The target is the SUKH-4 immunity protein of a toxin-antitoxin system from Streptosporangiaceae, or possibly one domain of it.

Target sequence: MIDYYRDFFERHQWLEHGLSWTVVQPLNEEITVDDLLRRLNGGLAPEQRVMEYPREEAGEEDRPVLLVSGGEGTWGFLELTCGFGLSDRVLTALSTESRVWMVTWHFNGGYTILYAAAGEIRARMRDFIFTEHVFEEGDPSILAGFRAMLDALAPEDYRGKRGAAFAFIEAATGMDLDSELPDVEDAPVVILDNPAA

Starting minibinder sequence: SRRDRILDVLIFLQMILKELSKAGDGKVEKLLRKVFKAIRDASSVSKEELEEIIEKGEELQKKYGINPEPFSKDAYAVLEAL

A model of the two together, with the target as the first chain:
């Protein structure tokens, strides 16, 4: 599982400098992807449009640009070109009657993985790329498996640690990040109004 | 591919310049617009043009007290391979 994501980041090296990946599993079948998009966007339906070349175009947009993947009760949201990540307010709203995992980073660091459920961030690990400086909050049992994966990697194996985060979320949710997703063309994208709100 | 490697450099620099553009520096905004254009036409970016962009990106990072080495190391590795 980690080796799949090593190959992913070898192929998509630009994402090693910034991304956000959020996986949501609604617990209530009445919660639609459109409901989730409103939660991501402060309660308002976000802009949706077709982007001819998302990899090349997303960075021109000042607002977060998301690619959407999944279906049948598990949704993945890939934020291109930066690791803004979701605010705690958005994460808690998103986690109402849903399980939420997020991993995010940007070129200045900020390597964070978290789990939210029942309107609350239940566990968060910051700076996981630097194993000896990892800071954890919340329920330590939730991220214990991820911590074990990190401990099994060489300290300088940064691509492996990035891959471990994605492999761990996949193990928890069944949702992988498709290696073709960052290269889609003529793709529907979601553009969020304000990442900090 | 050559195009993919050039895009790796340009998109990384784009991220850096977008952060620096918060200062309102016209030189940062000028280089950022050049990077936008280069990304849209990455197959046509020459080694010489890429080198110039990299050097200007380093200069602007130094101006704002950002260590350019994480960017420059990757960027010059790509440039050398062209």
């Amino acid at each position: 599982m980690i080796d799949y994501y090593r190959d992913f980041f070898e192929r998509h090296q630009w994402l090693e400098h910034g991304l956000s990946w959020t996986v949501v599993q609604p617990l209530n079948e009445e919660i639609t992807v459109d409901d989730l998009l409103r939660r991501l966007n402060g309660g308002l339906a976000p802009e949706q449009r077709v982007m001819e070349y998302p990899r090349e175009e997303a960075g021109e947009e000042d607002r977060p640009v998301l690619l959407v993947s999944g279906g049948e009760g598990t949704w993945g949201f890939l934020e291109l070109t930066c690791g803004f990540g979701l605010s705690d307010r958005v994460l808690t709203a998103l986690s109402t009657e849903s399980r939420v995992w997020m991993v995010t980073w940007h070129f200045n660091g900020g390597y964070t993985i978290l789990y939210a459920a029942a309107g609350e961030i239940r566990a968060r690990m910051r700076d996981f790329i630097f194993t000896e400086h990892v800071f954890e909050e919340g329920d330590p049992s939730i991220l214990a498996g991820f911590r074990a994966m990190l401990d099994a990697l060489a300290p300088e194996d940064y691509r492996g640690k990035r891959g471990a985060a994605f492999a761990f979320i996949e193990a928890a949710t069944g949702m992988d990040l498709d290696s073709e997703l960052p290269d889609v063309e003529d793709a529907p994208v979601v553009i969020l109004d304000n990442p900090a709100a | 591919s050559r195009r993919d490697r050039i895009l790796d450099v340009l998109i990384f620099l784009q991220m850096i310049l977008k952060e620096l553009s918060k200062a309102g520096d016209g030189k940062v905004e000028k280089l950022l617009r050049k990077v936008f254009k280069a990304i849209r036409d990455a197959s046509s970016v020459s080694k010489e043009e890429l080198e110039e962009i990299i050097e200007k990106g380093e200069e602007l990072q130094k101006k704002y007290g950002i260590n350019p080495e994480p960017f420059s190391k990757d960027a010059y590795a790509v440039l050398e391979a062209l």

All structures and binding changes described here are computed predictions, not experimental observations.

What does L7R, in the binder's first helix, do to the starting design? Predicted binding is greatly reduced. L7 only grazes the target's R55 and E56. Arginine lies against both and forms a salt bridge with E56, but it also brings positive charge close to R55, and the binder's D4 loses its salt bridge to that residue. Repulsion and the lost pairing probably outweigh the gain. The starting design remains the reference, the best design so far, on which each variant is built.

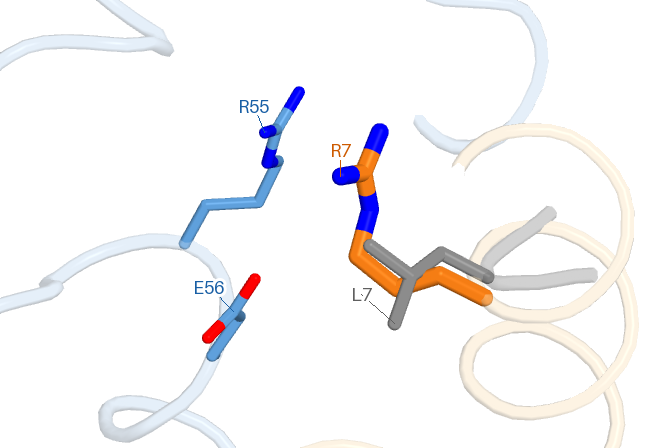
L7R beside target R55 and E56, with the old side chain in gray, the new one in orange and target residues in blue. The close-ups each come from a single predicted structure, whose polar contacts are dashed; the text counts only contacts that most of the models share.

How does K18R, farther along helix 1, compare? The modelled interface deteriorates. K18 hydrogen-bonds to the backbone of target G59 and E61 and rests against G59. Arginine keeps the charge and the hydrogen bonds but loses the packing, which suggests that its broad tip fits this spot less well than lysine's small amino group.

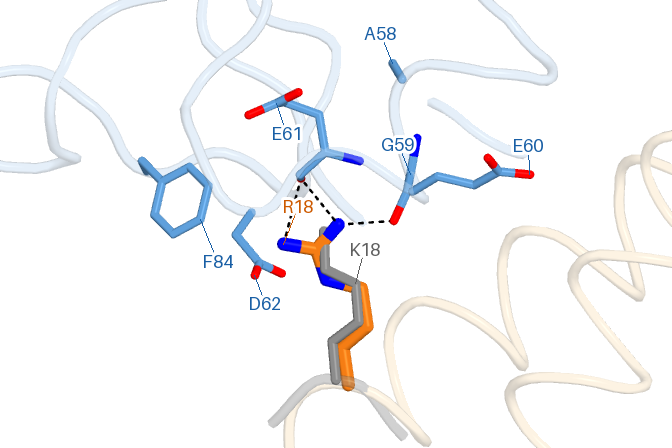
K18R with the target stretch from A58 to D62, and F84.

What follows from M15R, also in helix 1? The substitution is predicted to be damaging. M15 nestles against target H17, G18 and F107. Arginine still touches G18 and F107 and adds hydrogen bonds to the backbone of W14, G18 and L80, but gives up H17. Those bonds may not repay the cost of drawing a charged group out of water into a site that suits a nonpolar one.

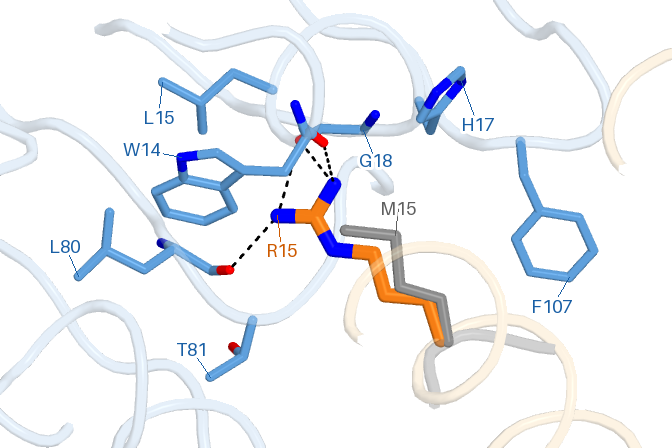
M15R among target residues including W14, H17, G18, L80 and F107.

How does the binder respond to F12L? Predicted binding falls sharply. From helix 1, F12 contacts both H17 and F107 of the target, whereas leucine reaches only H17. Both side chains are hydrophobic, so the size and flat face of the ring seem to be what matters.

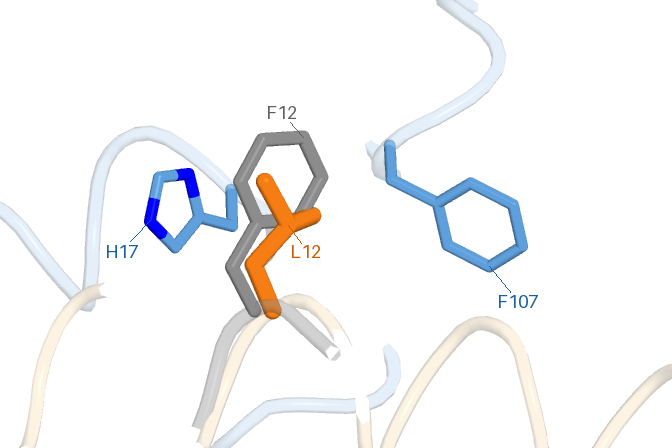
F12L next to target H17 and F107.

What happens with R40E, in the binder's second helix? This substitution is predicted to be severely damaging. R40 forms a salt bridge with target E60, and with glutamate in its place the binder can no longer be positioned reliably on the target. A likely cause is that attraction turns to repulsion beside a stretch rich in acidic residues.

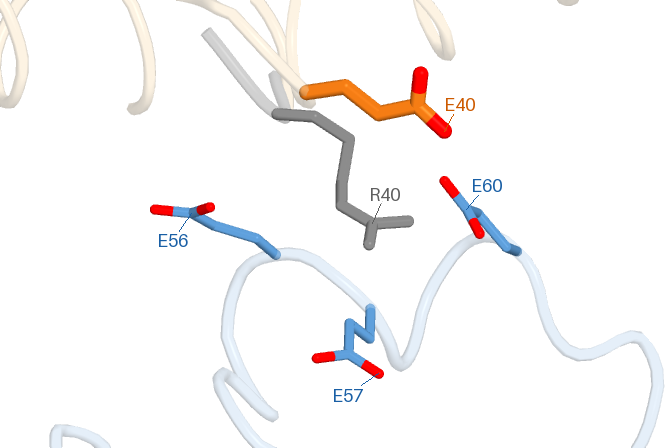
R40E with target E56, E57 and E60.

What is the effect of D4W+R40Y? Predicted binding is again greatly reduced, and no dependable binding arrangement emerges. In the reference, the binder's D4 pairs with target R55 and its R40 with target E60. Neutral aromatic side chains can form neither salt bridge, a plausible explanation, although the share of each substitution is unknown.

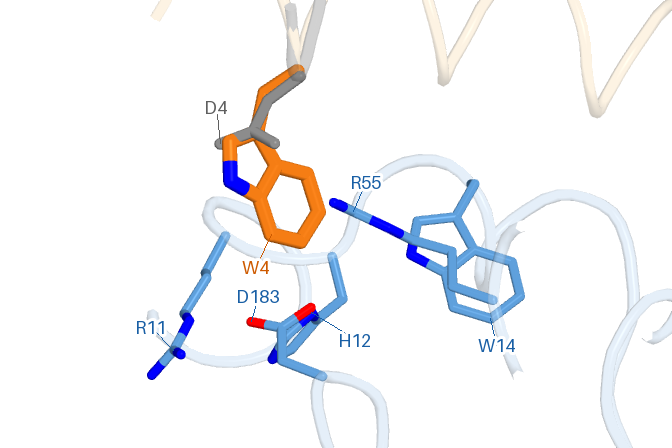
D4W, with the variant laid onto the earlier design's pose, near target residues including R11, W14 and R55.

And R3D+R40Y? The modelled interface deteriorates badly, leaving the binder's placement uncertain. R3, early in helix 1, forms a salt bridge with target E56 while sitting near the like-charged R55. Aspartate could suit R55 but would repel E56, and tyrosine again removes the positive partner of E60. Either change could be responsible, though every variant lacking R40 has fared very poorly.

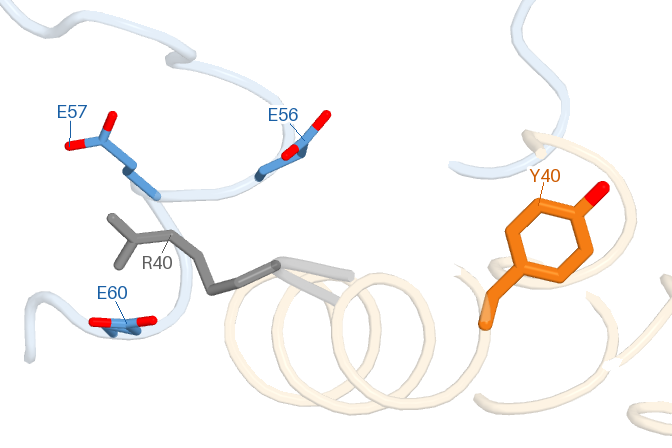
R40Y, with the variant laid onto the earlier design's pose, near target E56, E57 and E60.

Where does I16Q+F36L leave the design? Predicted binding is far weaker than the reference's. Glutamine at position 16 in helix 1 still touches target F107, as isoleucine does, and leucine at position 36 in helix 2 still touches E60. However, the binder's M15 shifts its contact from F107 to W14. A less hydrophobic surface around F107 may be the trouble, but this variant cannot separate the substitutions.

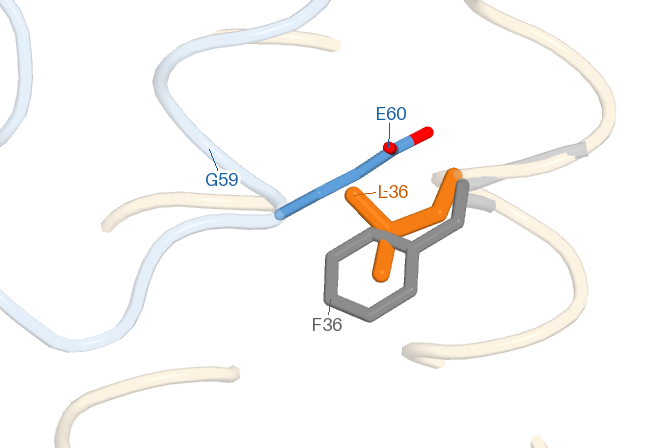
F36L beside target G59 and E60.

What does R3A do? Predicted binding is reduced. Alanine makes no lasting contact with the target, so both the salt bridge to E56 and the like-charge approach to R55 disappear. The attraction is evidently worth more than the repulsion costs.

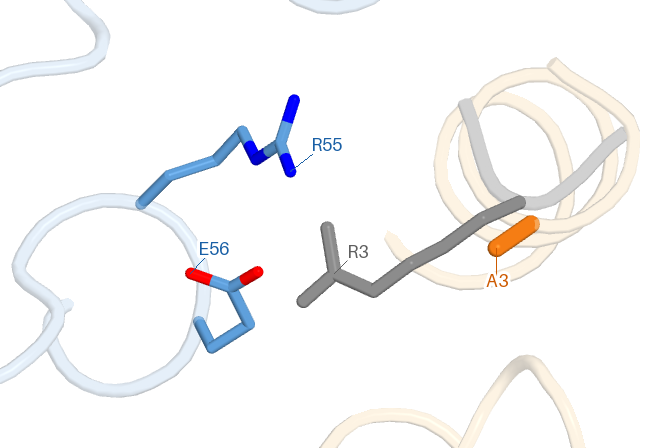
R3A with target R55 and E56.

How does I11Q, in helix 1, turn out? It is predicted to be highly damaging. I11 lies against target W14 and R55. Glutamine keeps the W14 contact and replaces packing against R55 with hydrogen bonds to its side chain and backbone, while the binder's D8 gains a salt bridge to R55. Despite these polar additions, the site appears to prefer a branched hydrocarbon that can cover the tryptophan ring and the arginine's nonpolar stem.

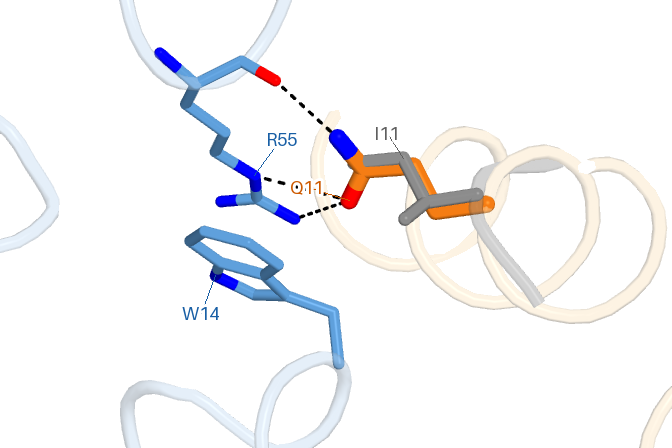
I11Q beside target W14 and R55.

What about F36L on its own? Predicted binding is essentially unchanged, and the reference stays as it is. Leucine meets target E60 much as phenylalanine does, so a ring seems unnecessary here. Elsewhere, the binder's R40 gains contact with E57 and its K18 loses packing against G59. The result suggests that the large loss with I16Q+F36L comes from I16Q, alone or through the combination.

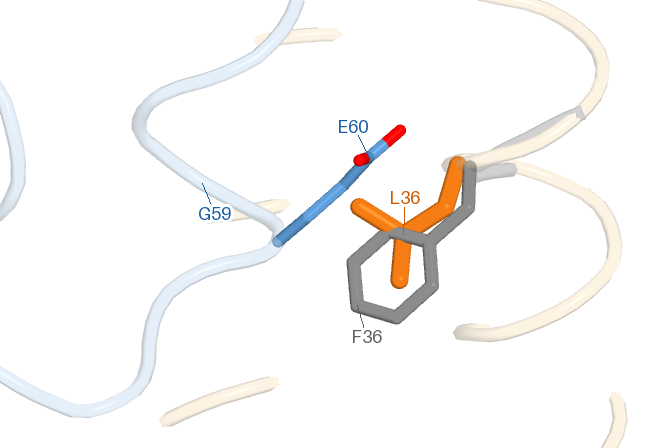
F36L with target G59 and E60.

What comes of D74E, in the binder's fourth helix? Predicted binding is improved. D74 scarcely reaches target H17, whereas glutamate, with the same charge and one more methylene group, hydrogen-bonds to it. The extra reach is the likely benefit. The binder's E19 also gains contact with F107, but it does so in many poorer variants too. D74E is carried forward in the new reference.

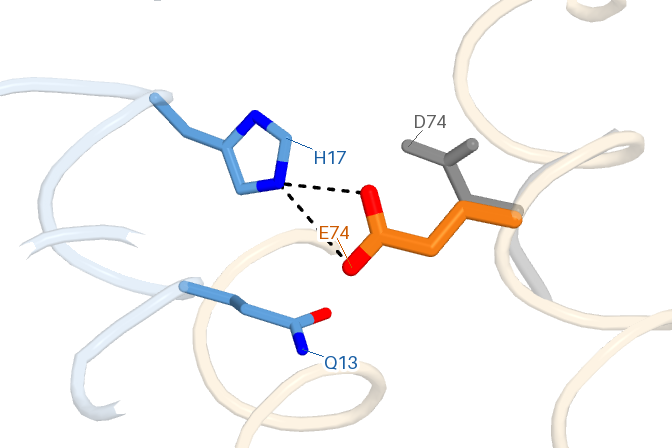
D74E near target Q13 and H17.

How does F36R+E74R compare with this reference? The pair is predicted to be damaging. R36 keeps the contact with target E60 and adds a hydrogen bond to the G59 backbone and a salt bridge to D62. R74 pairs with target E16 and lies against H17, but loses glutamate's hydrogen bond to H17 and approaches the positive R159. That loss and repulsion may outweigh the new bridges, though neither substitution is tested alone. The reference keeps F36 and E74.

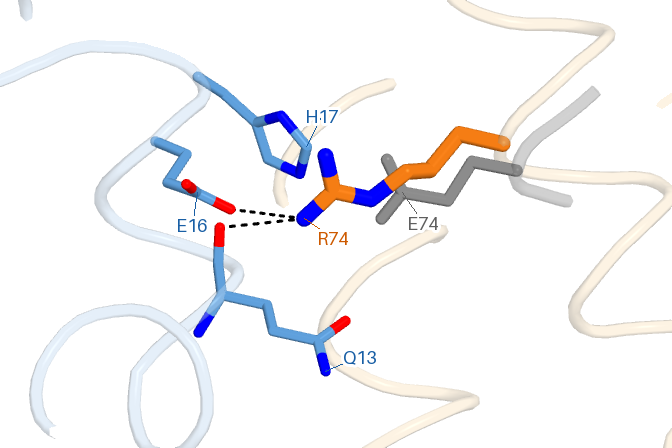
E74R with target Q13, E16 and H17.

What is the result of M15F+F36L? The modelled interface improves. F15 retains methionine's contacts with target H17, G18 and F107 and extends to W14 and C82, while L36 touches G59 as well as E60. Since F36L alone is tolerated without benefit in the starting design, M15F is the probable source of the gain. A larger nonpolar side chain seems to fill this site better, consistent with arginine's poor showing there. Both substitutions join E74 in the reference.

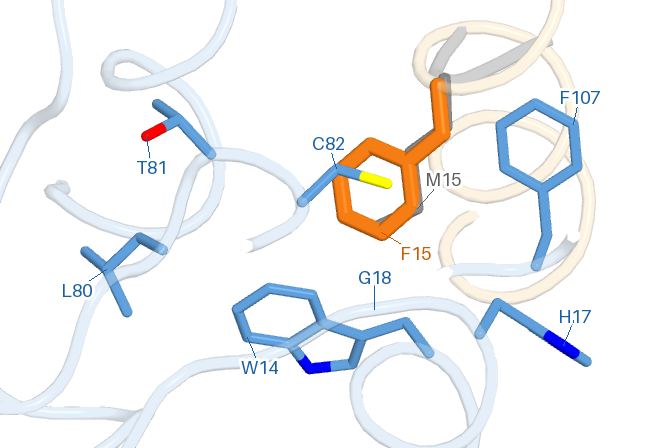
M15F among target residues including W14, H17, G18, C82 and F107.

What does L7V+I11N do in helix 1? Predicted binding drops steeply, and the binder has no reliably modelled position. In the reference, L7 rests against target E56, and I11 against W14 and R55. Valine shortens the first side chain and asparagine makes the second polar, so both could weaken packing. The outcome echoes I11Q, but cannot be assigned to either substitution alone, and neither is kept.

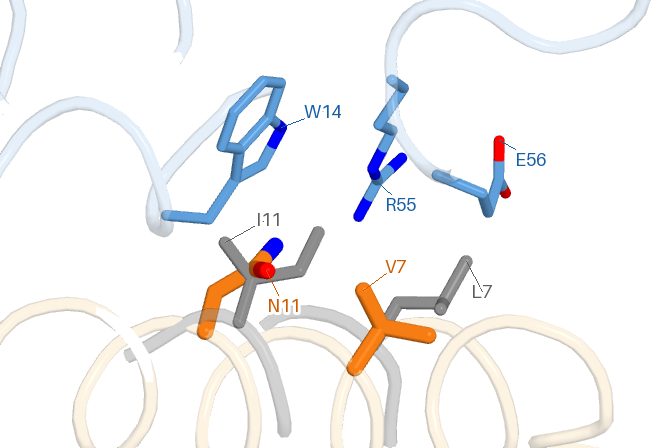
L7V+I11N beside target W14, R55 and E56.

The best design overall carries M15F+F36L+D74E. Its predicted binding is improved over the start, and its interface is modelled with confidence.

Final sequence: SRRDRILDVLIFLQFILKELSKAGDGKVEKLLRKVLKAIRDASSVSKEELEEIIEKGEELQKKYGINPEPFSKEAYAVLEAL

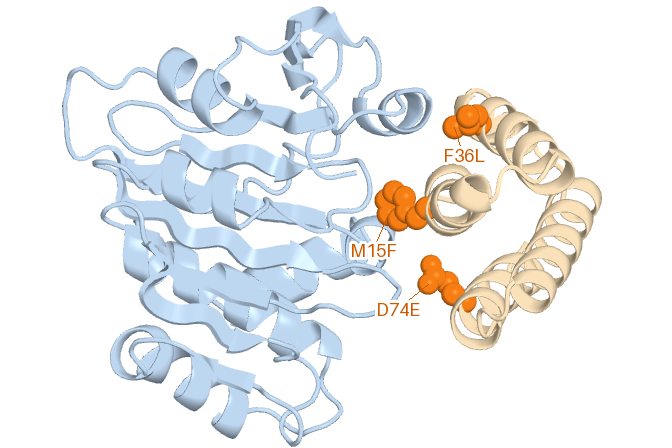
The whole final complex, with the target in pale blue, the binder in pale orange and side chains that differ from the start as orange spheres.

For this target, the predictions favor a nonpolar face on binder helix 1 that covers target W14, H17, G18 and F107. That means isoleucine at position 11, an aromatic ring at 12 and, with less direct evidence, phenylalanine at 15 and isoleucine at 16. Polar or charged replacements at 11 and 15 fare worse even when they add hydrogen bonds, and shrinking F12 to leucine is costly.

Around that face, the predictions favor well-matched polar partners: binder R3 for target E56, R40 for E60, K18 for the backbone of G59 and E61, and E74 for H17. D4 pairs with target R55 and is probably worth keeping, though it is never changed alone. Position 36 accepts leucine or phenylalanine. The changes to avoid are removing the positive charge at 3 or 40, adding one at 7 beside target R55, and exchanging lysine for arginine at 18. A new salt bridge or hydrogen bond is no guarantee of better predicted binding when it comes with lost packing or a nearby like charge.